Target, a hemerythrin HHE cation binding domain-containing protein from an unclassified Sphingobium: MDLTELCRQHEELHVLAGKLSRAVADDRVPQAIGALRWQFARLLMAHLALEDRIFYPGVQRMADEQLRTTAQRLQIEMGPLGEAFAAYMTRWSDHRIAGEWADFCQETREIVKSLMSRIDQEERTLIPMLNKNLASPISVRRAG

Starting design, a 64-residue minibinder: MSKRAKIYYKFFKSLIEYLRKETKSDKIDILDKASEKLAKKYPGNGGYPIFVYKFIILLKKLFD

The site lay across target helices, where Trp38, Met45, Met89 and several alanines formed a nonpolar patch bordered by the charged Arg42, Asp52, Arg53 and Glu83. The binder met it with helices 1 and 3. All structures and binding outcomes here came from computation, and none was measured. Each mutant was made from and compared with the template, the best design up to that point. Every swap was in the binder, and residues below belong to the binder unless assigned to the target.

Y18L+P49I changed both contact helices. Tyr18 in helix 1 had rested on target Gly34 and Trp38 and hydrogen-bonded to the backbone of target Ala35, while Pro49 in helix 3 had touched target Asp52. The pair was predicted to weaken binding greatly and was dropped. No reliable bound arrangement emerged. Losing the tyrosine's ring and hydroxyl may have mattered, as may losing the proline's rigidity.

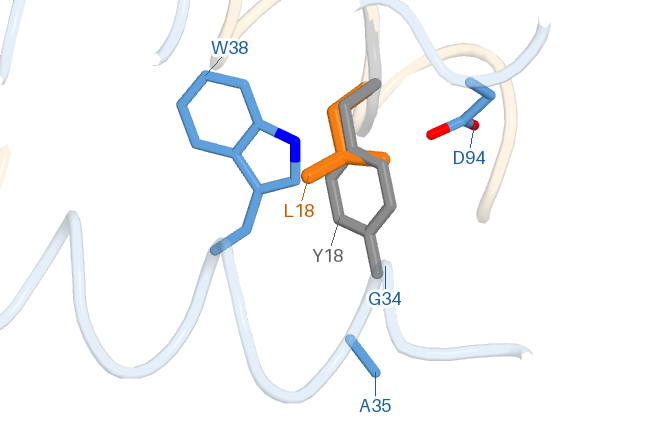
Y18L overlaid on the template's pose, with the old side chain gray, the new one orange, and target Gly34, Ala35, Trp38 and Asp94 blue. These views use one predicted model apiece and draw its polar contacts as dashes; the description keeps to bonds found in a majority of the models.

In Y8R+I56H, Tyr8 of helix 1 had lain against target Met45, Glu83 and Ala86, with hydrogen bonds to the target backbone at Gly82 and Glu83. Ile56 of helix 3 had touched target Ala46. The result was a large predicted loss, and the template stood. His56 kept its contact, but Arg8 held only a salt bridge to target Glu83, probably a poor exchange for an aromatic ring on a nonpolar surface.

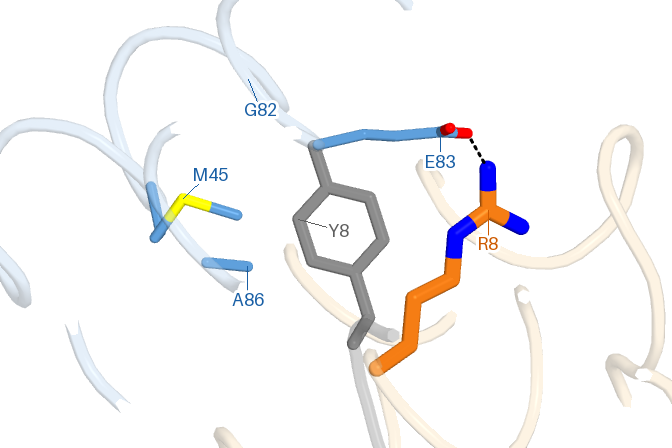
Y8R with target Met45, Gly82, Glu83 and Ala86.

Y8F+K10N removed the hydroxyl of that same tyrosine and replaced Lys10, which had grazed target Thr90. This mutant was predicted to improve binding and became the template. Phe8 covered target Met45, Gly82, Glu83 and Ala86, while Asn10 stayed marginal. Lys21 gained a salt bridge to target Asp94, and Ile7 left target Glu83. The ring at position 8 seemed to matter more than the hydrogen bonds, though neither swap was tested alone.

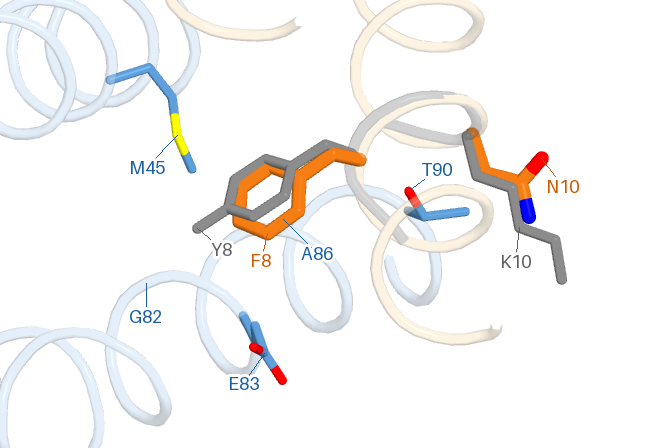
Y8F+K10N with target Met45, Gly82, Glu83, Ala86 and Thr90.

S14M+L15W enlarged two helix 1 residues. Both had touched target Trp38, and Leu15 had also reached target Arg42. Predicted binding was about unchanged, so the template stayed. Met14 added target Thr90 and Ser93, and Trp15 added target Met45, but Phe11, Tyr18 and Leu59 lost target Ala41, Gly34 and Arg42, respectively. The extra bulk may simply have traded some contacts for others.

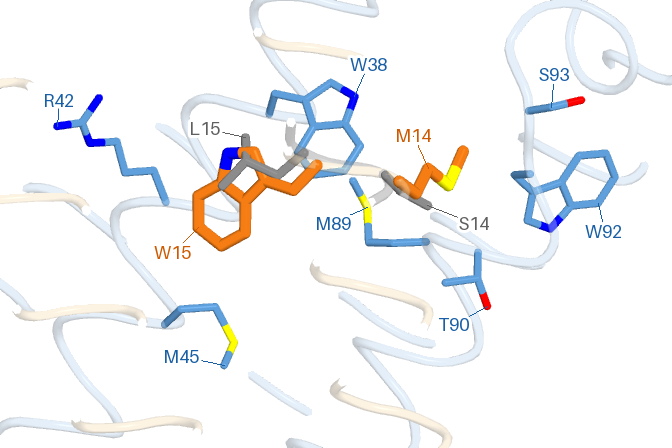
S14M+L15W among target residues including Trp38, Arg42, Met45, Thr90 and Ser93.

S35L+K61L replaced Ser35 in helix 2 and Lys61 in helix 3, neither of which had lasting contact with the target. The predicted effect was positive, and both swaps were kept. The leucines also stayed off the target, although Tyr48 now leaned on target Asp52. The contacts did not readily explain the gain; leucine's preference for helices may have steadied the fold.

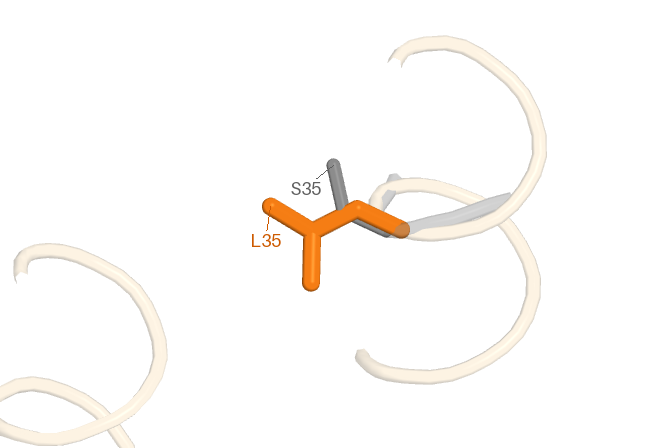
S35L, with no target residue near enough to draw.

I7N+L15W altered helix 1 where Ile7 had covered target Ala86 and Ala87, and Leu15 had met target Trp38 and Arg42. It was predicted to impair binding and was set aside. Asn7 gave up the alanines for a hydrogen bond to the backbone of target Glu83. Trp15 picked up target Ala41 as Phe11 lost it. Since tryptophan had been tolerated alongside S14M, the lost nonpolar cover at position 7 was the likelier cause.

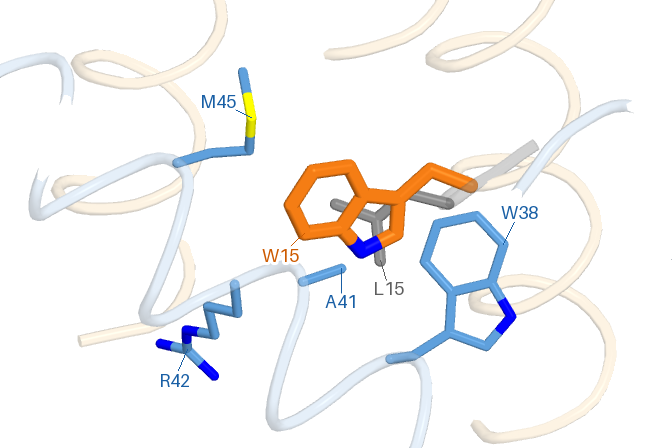
L15W with target Trp38, Ala41, Arg42 and Met45.

L15K+I56M put a charge in place of Leu15, beside target Trp38 and Arg42, and changed Ile56, then touching target Met45 and Ala46. The mutant was predicted to diminish binding sharply and was discarded. Lys15 retained only target Trp38. Met56 extended to target Arg42, and Tyr18 and Leu59 gained hydrogen bonds involving backbone atoms. Repulsion between Lys15 and target Arg42 plausibly outweighed these additions.

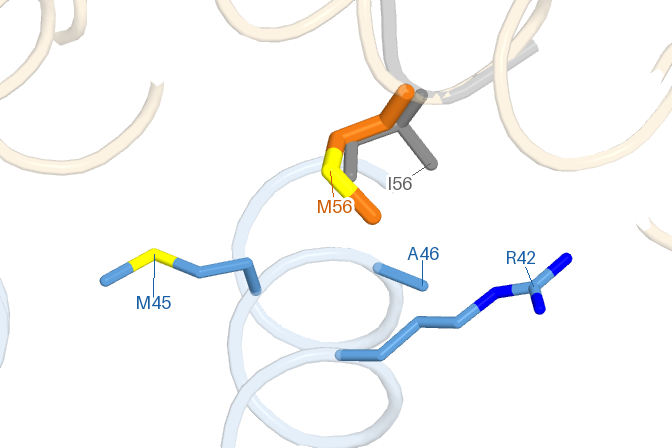
I56M with target Arg42, Met45 and Ala46.

S14G+Y48F trimmed Ser14, which had sat against target Trp38, and Tyr48 of helix 3, which had lain on target Leu48, Ala49 and Asp52. A predicted gain made this the template. Gly14 hardly reached the tryptophan, while Phe48 kept its neighbours and added target Met78. Phe12 gained target Met45, Tyr18 gained target Ala35, and Tyr53 moved from target Ala49 to Leu50. Shedding two hydroxyls may have let the helices settle more snugly.

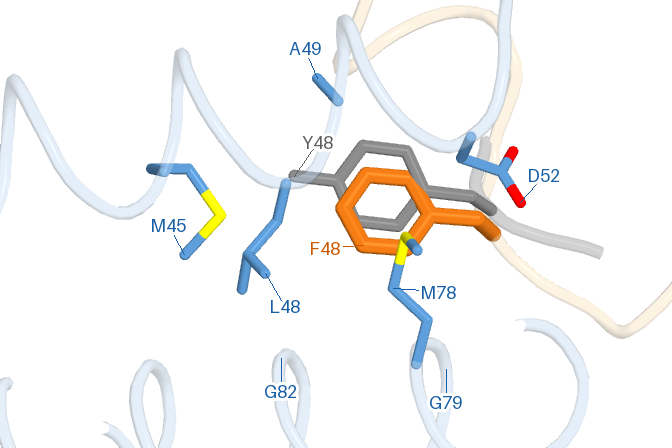
Y48F among target residues including Leu48, Ala49, Asp52 and Met78.

F11H+L19D made helix 1 more polar. Phe11 had nestled among target Trp38, Ala41, Met45, Ala86 and Met89, whereas Leu19 had only brushed target Arg42. The predicted effect was strongly negative, and the template was retained. The mutant could not be placed on the target with confidence. Histidine probably suited that hydrophobic hollow poorly, though the new aspartate could have contributed.

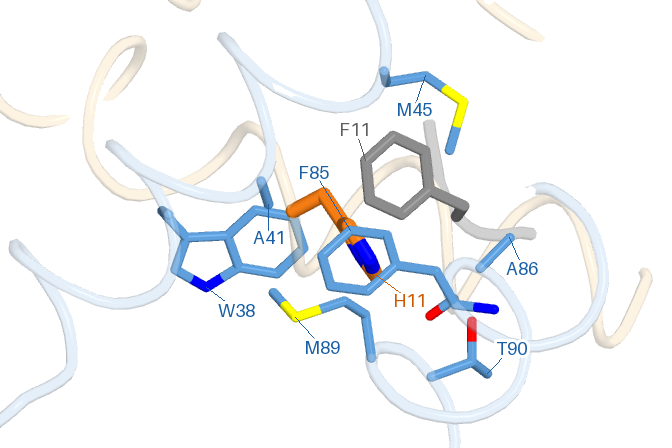
F11H overlaid on the template's pose, near target Trp38, Ala41, Met45, Ala86 and Met89.

K3R+A5V+G47Q+I56V changed Lys3 and Ala5 in helix 1 and Gly47 in helix 3, all without a regular target partner, along with Ile56 on target Met45 and Ala46. The set was predicted to strengthen binding and was carried forward. Arg3 formed a salt bridge with target Glu83, and Val56 sat on target Ala46 and Ala49. Arg4 lost target Gly79, and Phe48 lost target Leu48 and Ala49. The new charge pair or valine's compact fit may have helped, but no swap could be credited alone.

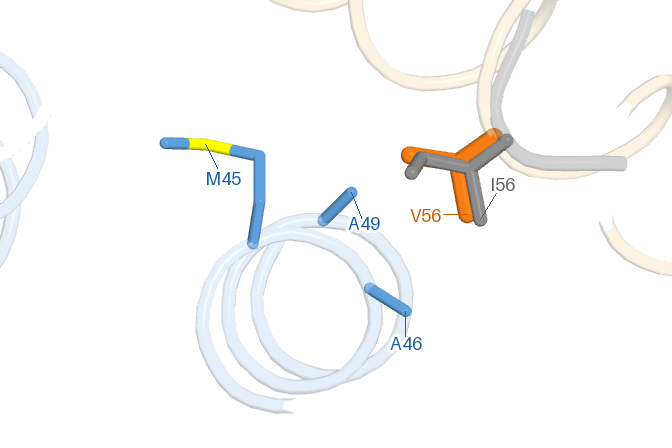
I56V with target Met45, Ala46 and Ala49.

In N10R+I50Q, Asn10 had been at the fringe of target Thr90, and Ile50 of helix 3 had rested on target Arg53. The mutant was predicted to weaken binding and was not kept. Arg10 remained peripheral, Gln50 made no persistent contact, and Lys60 lost target Leu50. A nonpolar side chain at position 50 may have offered better support to the target arginine's hydrocarbon stem.

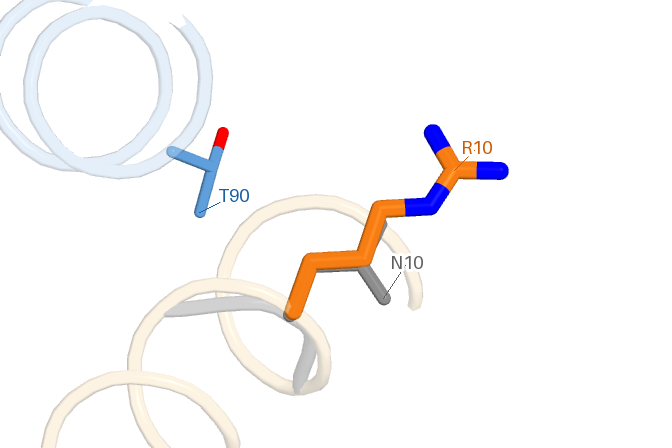
N10R with target Thr90.

F11Q+I50L replaced Phe11, in its hollow between target Trp38, Met45 and Met89, and Ile50, beside target Arg53. A large predicted loss left the template in place. There was no trustworthy bound structure from which to read contacts. Because I50L was conservative, and histidine at position 11 had accompanied a similar result, removal of the phenyl ring was the leading explanation.

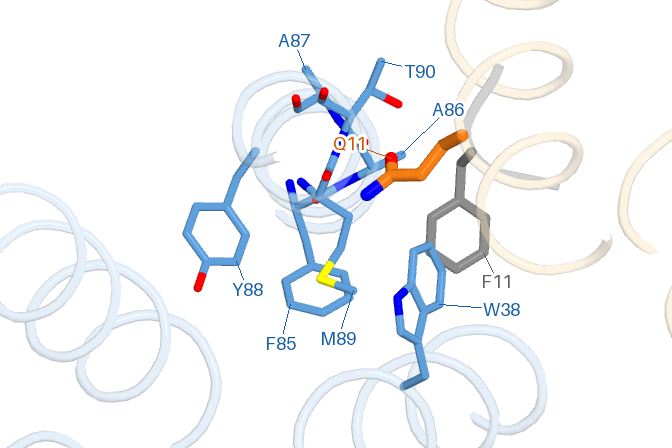
F11Q overlaid on the template's pose, near target Trp38, Phe85, Ala86 and Met89.

Y53F+V56L lay in helix 3, where Tyr53 had spanned target Leu50, Arg53 and Ile54, and Val56 had covered target Ala46 and Ala49. It was predicted to diminish binding and was dropped. Phe53 touched target Ala49 and Arg53, and Leu56 moved onto target Met45. Phe12 and Val52 lost that methionine, and Lys60 lost target Leu50. Leucine may have crowded its neighbours, or the missing hydroxyl may have let the ring shift.

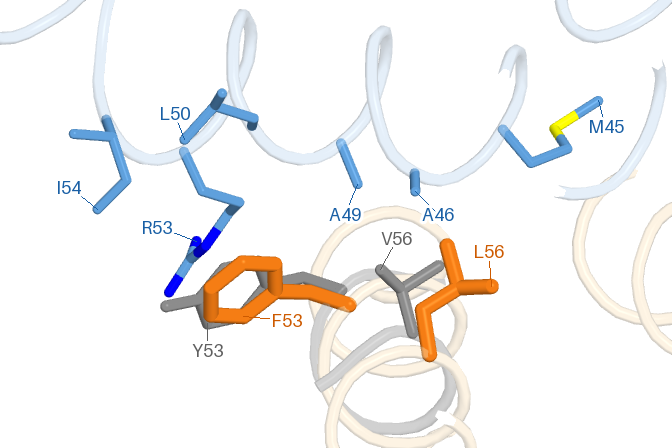
Y53F+V56L with target Met45, Ala46, Ala49, Leu50, Arg53 and Ile54.

N10D+G14N+F48Y+V56I included two reversions. Asn10 and Gly14 had skimmed target Thr90 and Trp38, respectively, Phe48 by then had no stable contact, and Val56 had lain on target Ala46 and Ala49. The predicted effect was roughly neutral, and the template stood. Asn14 met target Trp38 and hydrogen-bonded to target Thr90, Ile56 added target Met45, and Asp10 and Tyr48 were marginal. Leu15 took over target Arg42 from Leu59, and Tyr18 lost target Ala35, so the changes may have cancelled.

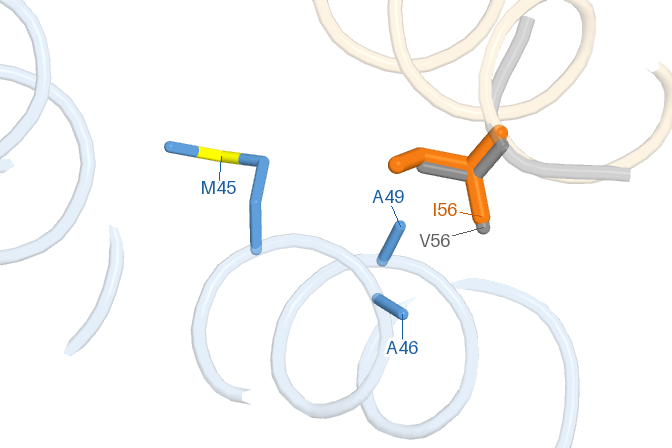
V56I with target Met45, Ala46 and Ala49.

F8L+L15T shrank Phe8, which had covered target Met45, Gly82, Glu83 and Ala86, and Leu15, which had touched target Trp38. It was predicted to impair binding severely and was discarded. Leu8 reached only target Met45, while Thr15 touched target Trp38 and Arg42. Arg4 and Tyr18 gained contacts, but Val52, Val56 and Lys60 lost some. Leucine probably could not span the target helices as a flat ring had.

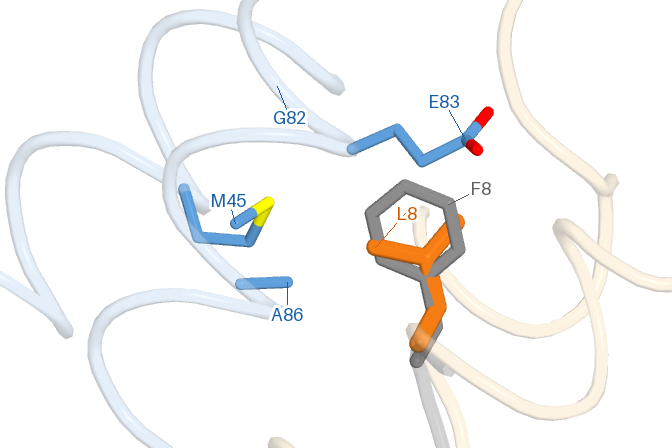
F8L with target Met45, Gly82, Glu83 and Ala86.

P49A+Y53H+L59A+F63L ran along helix 3. Tyr53 had lain across target Leu50, Arg53 and Ile54, and Leu59 against target Arg42. Pro49 had grazed target Asp52 and Arg53, and Phe63 had grazed target Arg42. The predicted effect was strongly negative, so none was kept. His53 hydrogen-bonded to target Arg53 but lost its nonpolar partners, and the other new residues made only glancing contact. Ile7 and Phe12 also lost contacts, suggesting that a thinner helix 3 face unsettled helix 1 too.

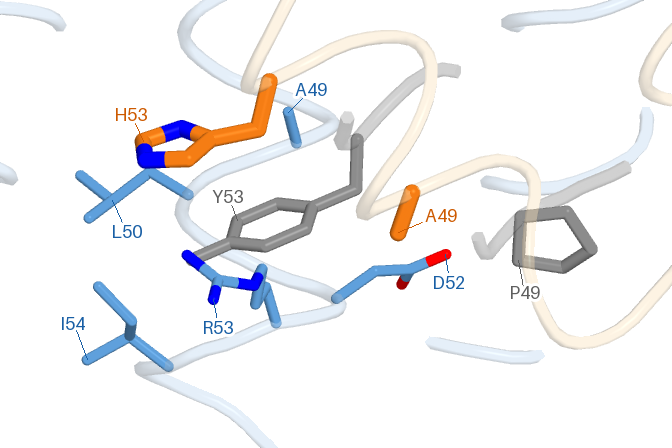
Y53H+P49A with target Ala49, Leu50, Asp52, Arg53 and Ile54.

In R3K+I28V+V52F+V56I, Arg3 had paired with target Glu83, and Ile28 of helix 2 had been off the interface. In helix 3, Val52 had touched target Met45, and Val56 target Ala46 and Ala49. Predicted binding hardly moved, and the template stayed. Phe52 spread over target Met45, Leu48 and Ala49, Ile56 met target Met45 and Ala49, and Val28 remained uninvolved. The larger ring perhaps offset the salt bridge lost at Lys3 and contacts shed by Phe12, Tyr53 and Lys60.

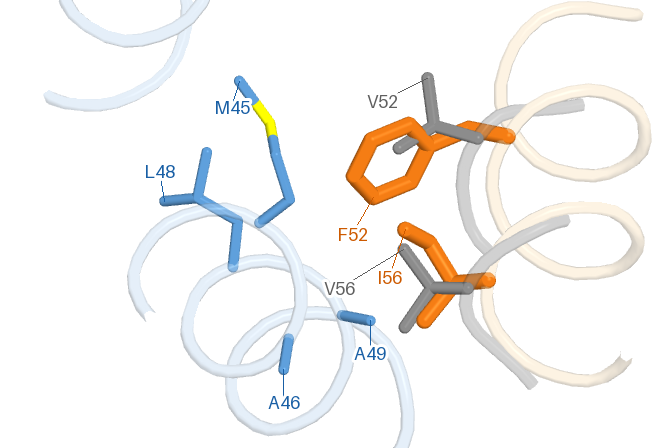
V56I+V52F with target Met45, Ala46, Leu48 and Ala49.

F8N+Y53F changed Phe8, on target Met45, Gly82, Glu83 and Ala86, and Tyr53, on target Leu50, Arg53 and Ile54. The pair was predicted to weaken binding greatly and was dropped. No dependable placement on the target was found. Y53F had earlier been part of a milder loss, which pointed to the small, polar Asn8 as the probable main cause.

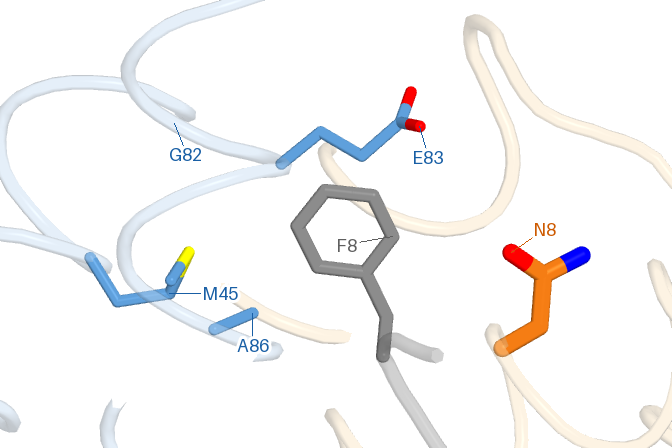
F8N overlaid on the template's pose, with target Met45, Gly82, Glu83 and Ala86.

I7M+V52H replaced Ile7, then against target Glu83, Ala86 and Ala87, and Val52, against target Met45. It gave a predicted loss, and the template held. Met7 no longer reached target Ala87. His52 touched target Met45, Leu48 and Ala49 and hydrogen-bonded to the methionine's backbone, while Tyr53 gained target Ala49 and Lys60 lost target Leu50. Burying a polar ring, or using a more flexible side chain at position 7, may have cost more than the new contacts returned.

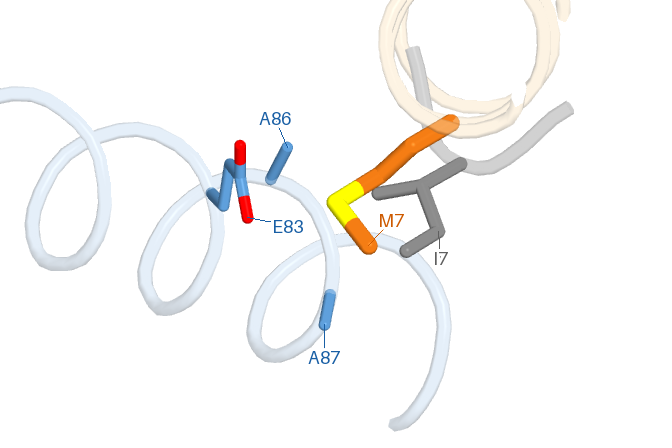
I7M with target Glu83, Ala86 and Ala87.

The best design overall was the template established by K3R+A5V+G47Q+I56V: MSRRVKIFYNFFKGLIEYLRKETKSDKIDILDKALEKLAKKYPGNGQFPIFVYKFVILLKLLFD

Relative to the start it carried K3R+A5V+Y8F+K10N+S14G+S35L+G47Q+Y48F+I56V+K61L. Together these swaps were predicted to boost binding greatly, and the interface was modelled with confidence.

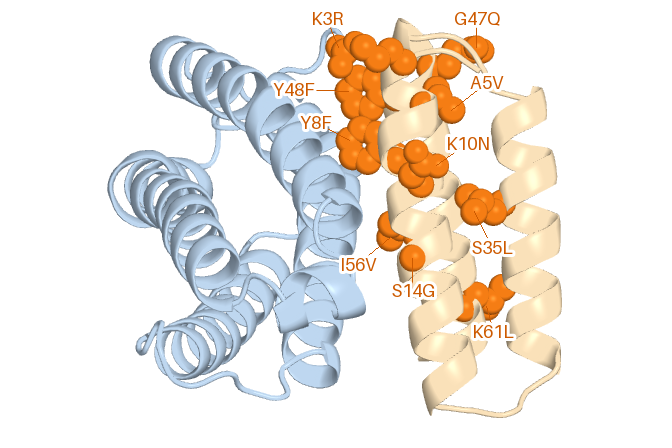
The whole final complex, with the target pale blue, the binder pale orange, and side chains that differ from the start as orange spheres.

For this target, the predictions favored an aromatic core on helix 1: Phe8 bridging target Met45 and the surface around Gly82 and Ala86, and Phe11 filling the hollow lined by target Trp38, Met45 and Met89. Around that core they favored a branched nonpolar Ile7 over target Ala86 and Ala87, with Leu15 and Tyr18 against target Trp38 and Phe12 on target Met45. On helix 3 they favored Tyr53 across target Leu50, Arg53 and Ile54, nonpolar side chains at positions 50, 52 and 59, and valine or isoleucine at position 56. Complementary charges lined the rim, with Arg3 and Arg4 at target Glu83, Lys21 at target Asp94, and Asp64 at target Arg42. Binder positions 10, 14 and 48 appeared more forgiving.

The predictions disfavored mutants with polar or smaller residues at binder positions 8 and 11, lysine or threonine at 15, or replacements for Ile7, Tyr18 or Tyr53, although every such swap came with others and its own share remained an inference. Added hydrogen bonds or salt bridges did not rescue predicted binding in mutants that gave up nonpolar packing at positions 7, 8 or 53.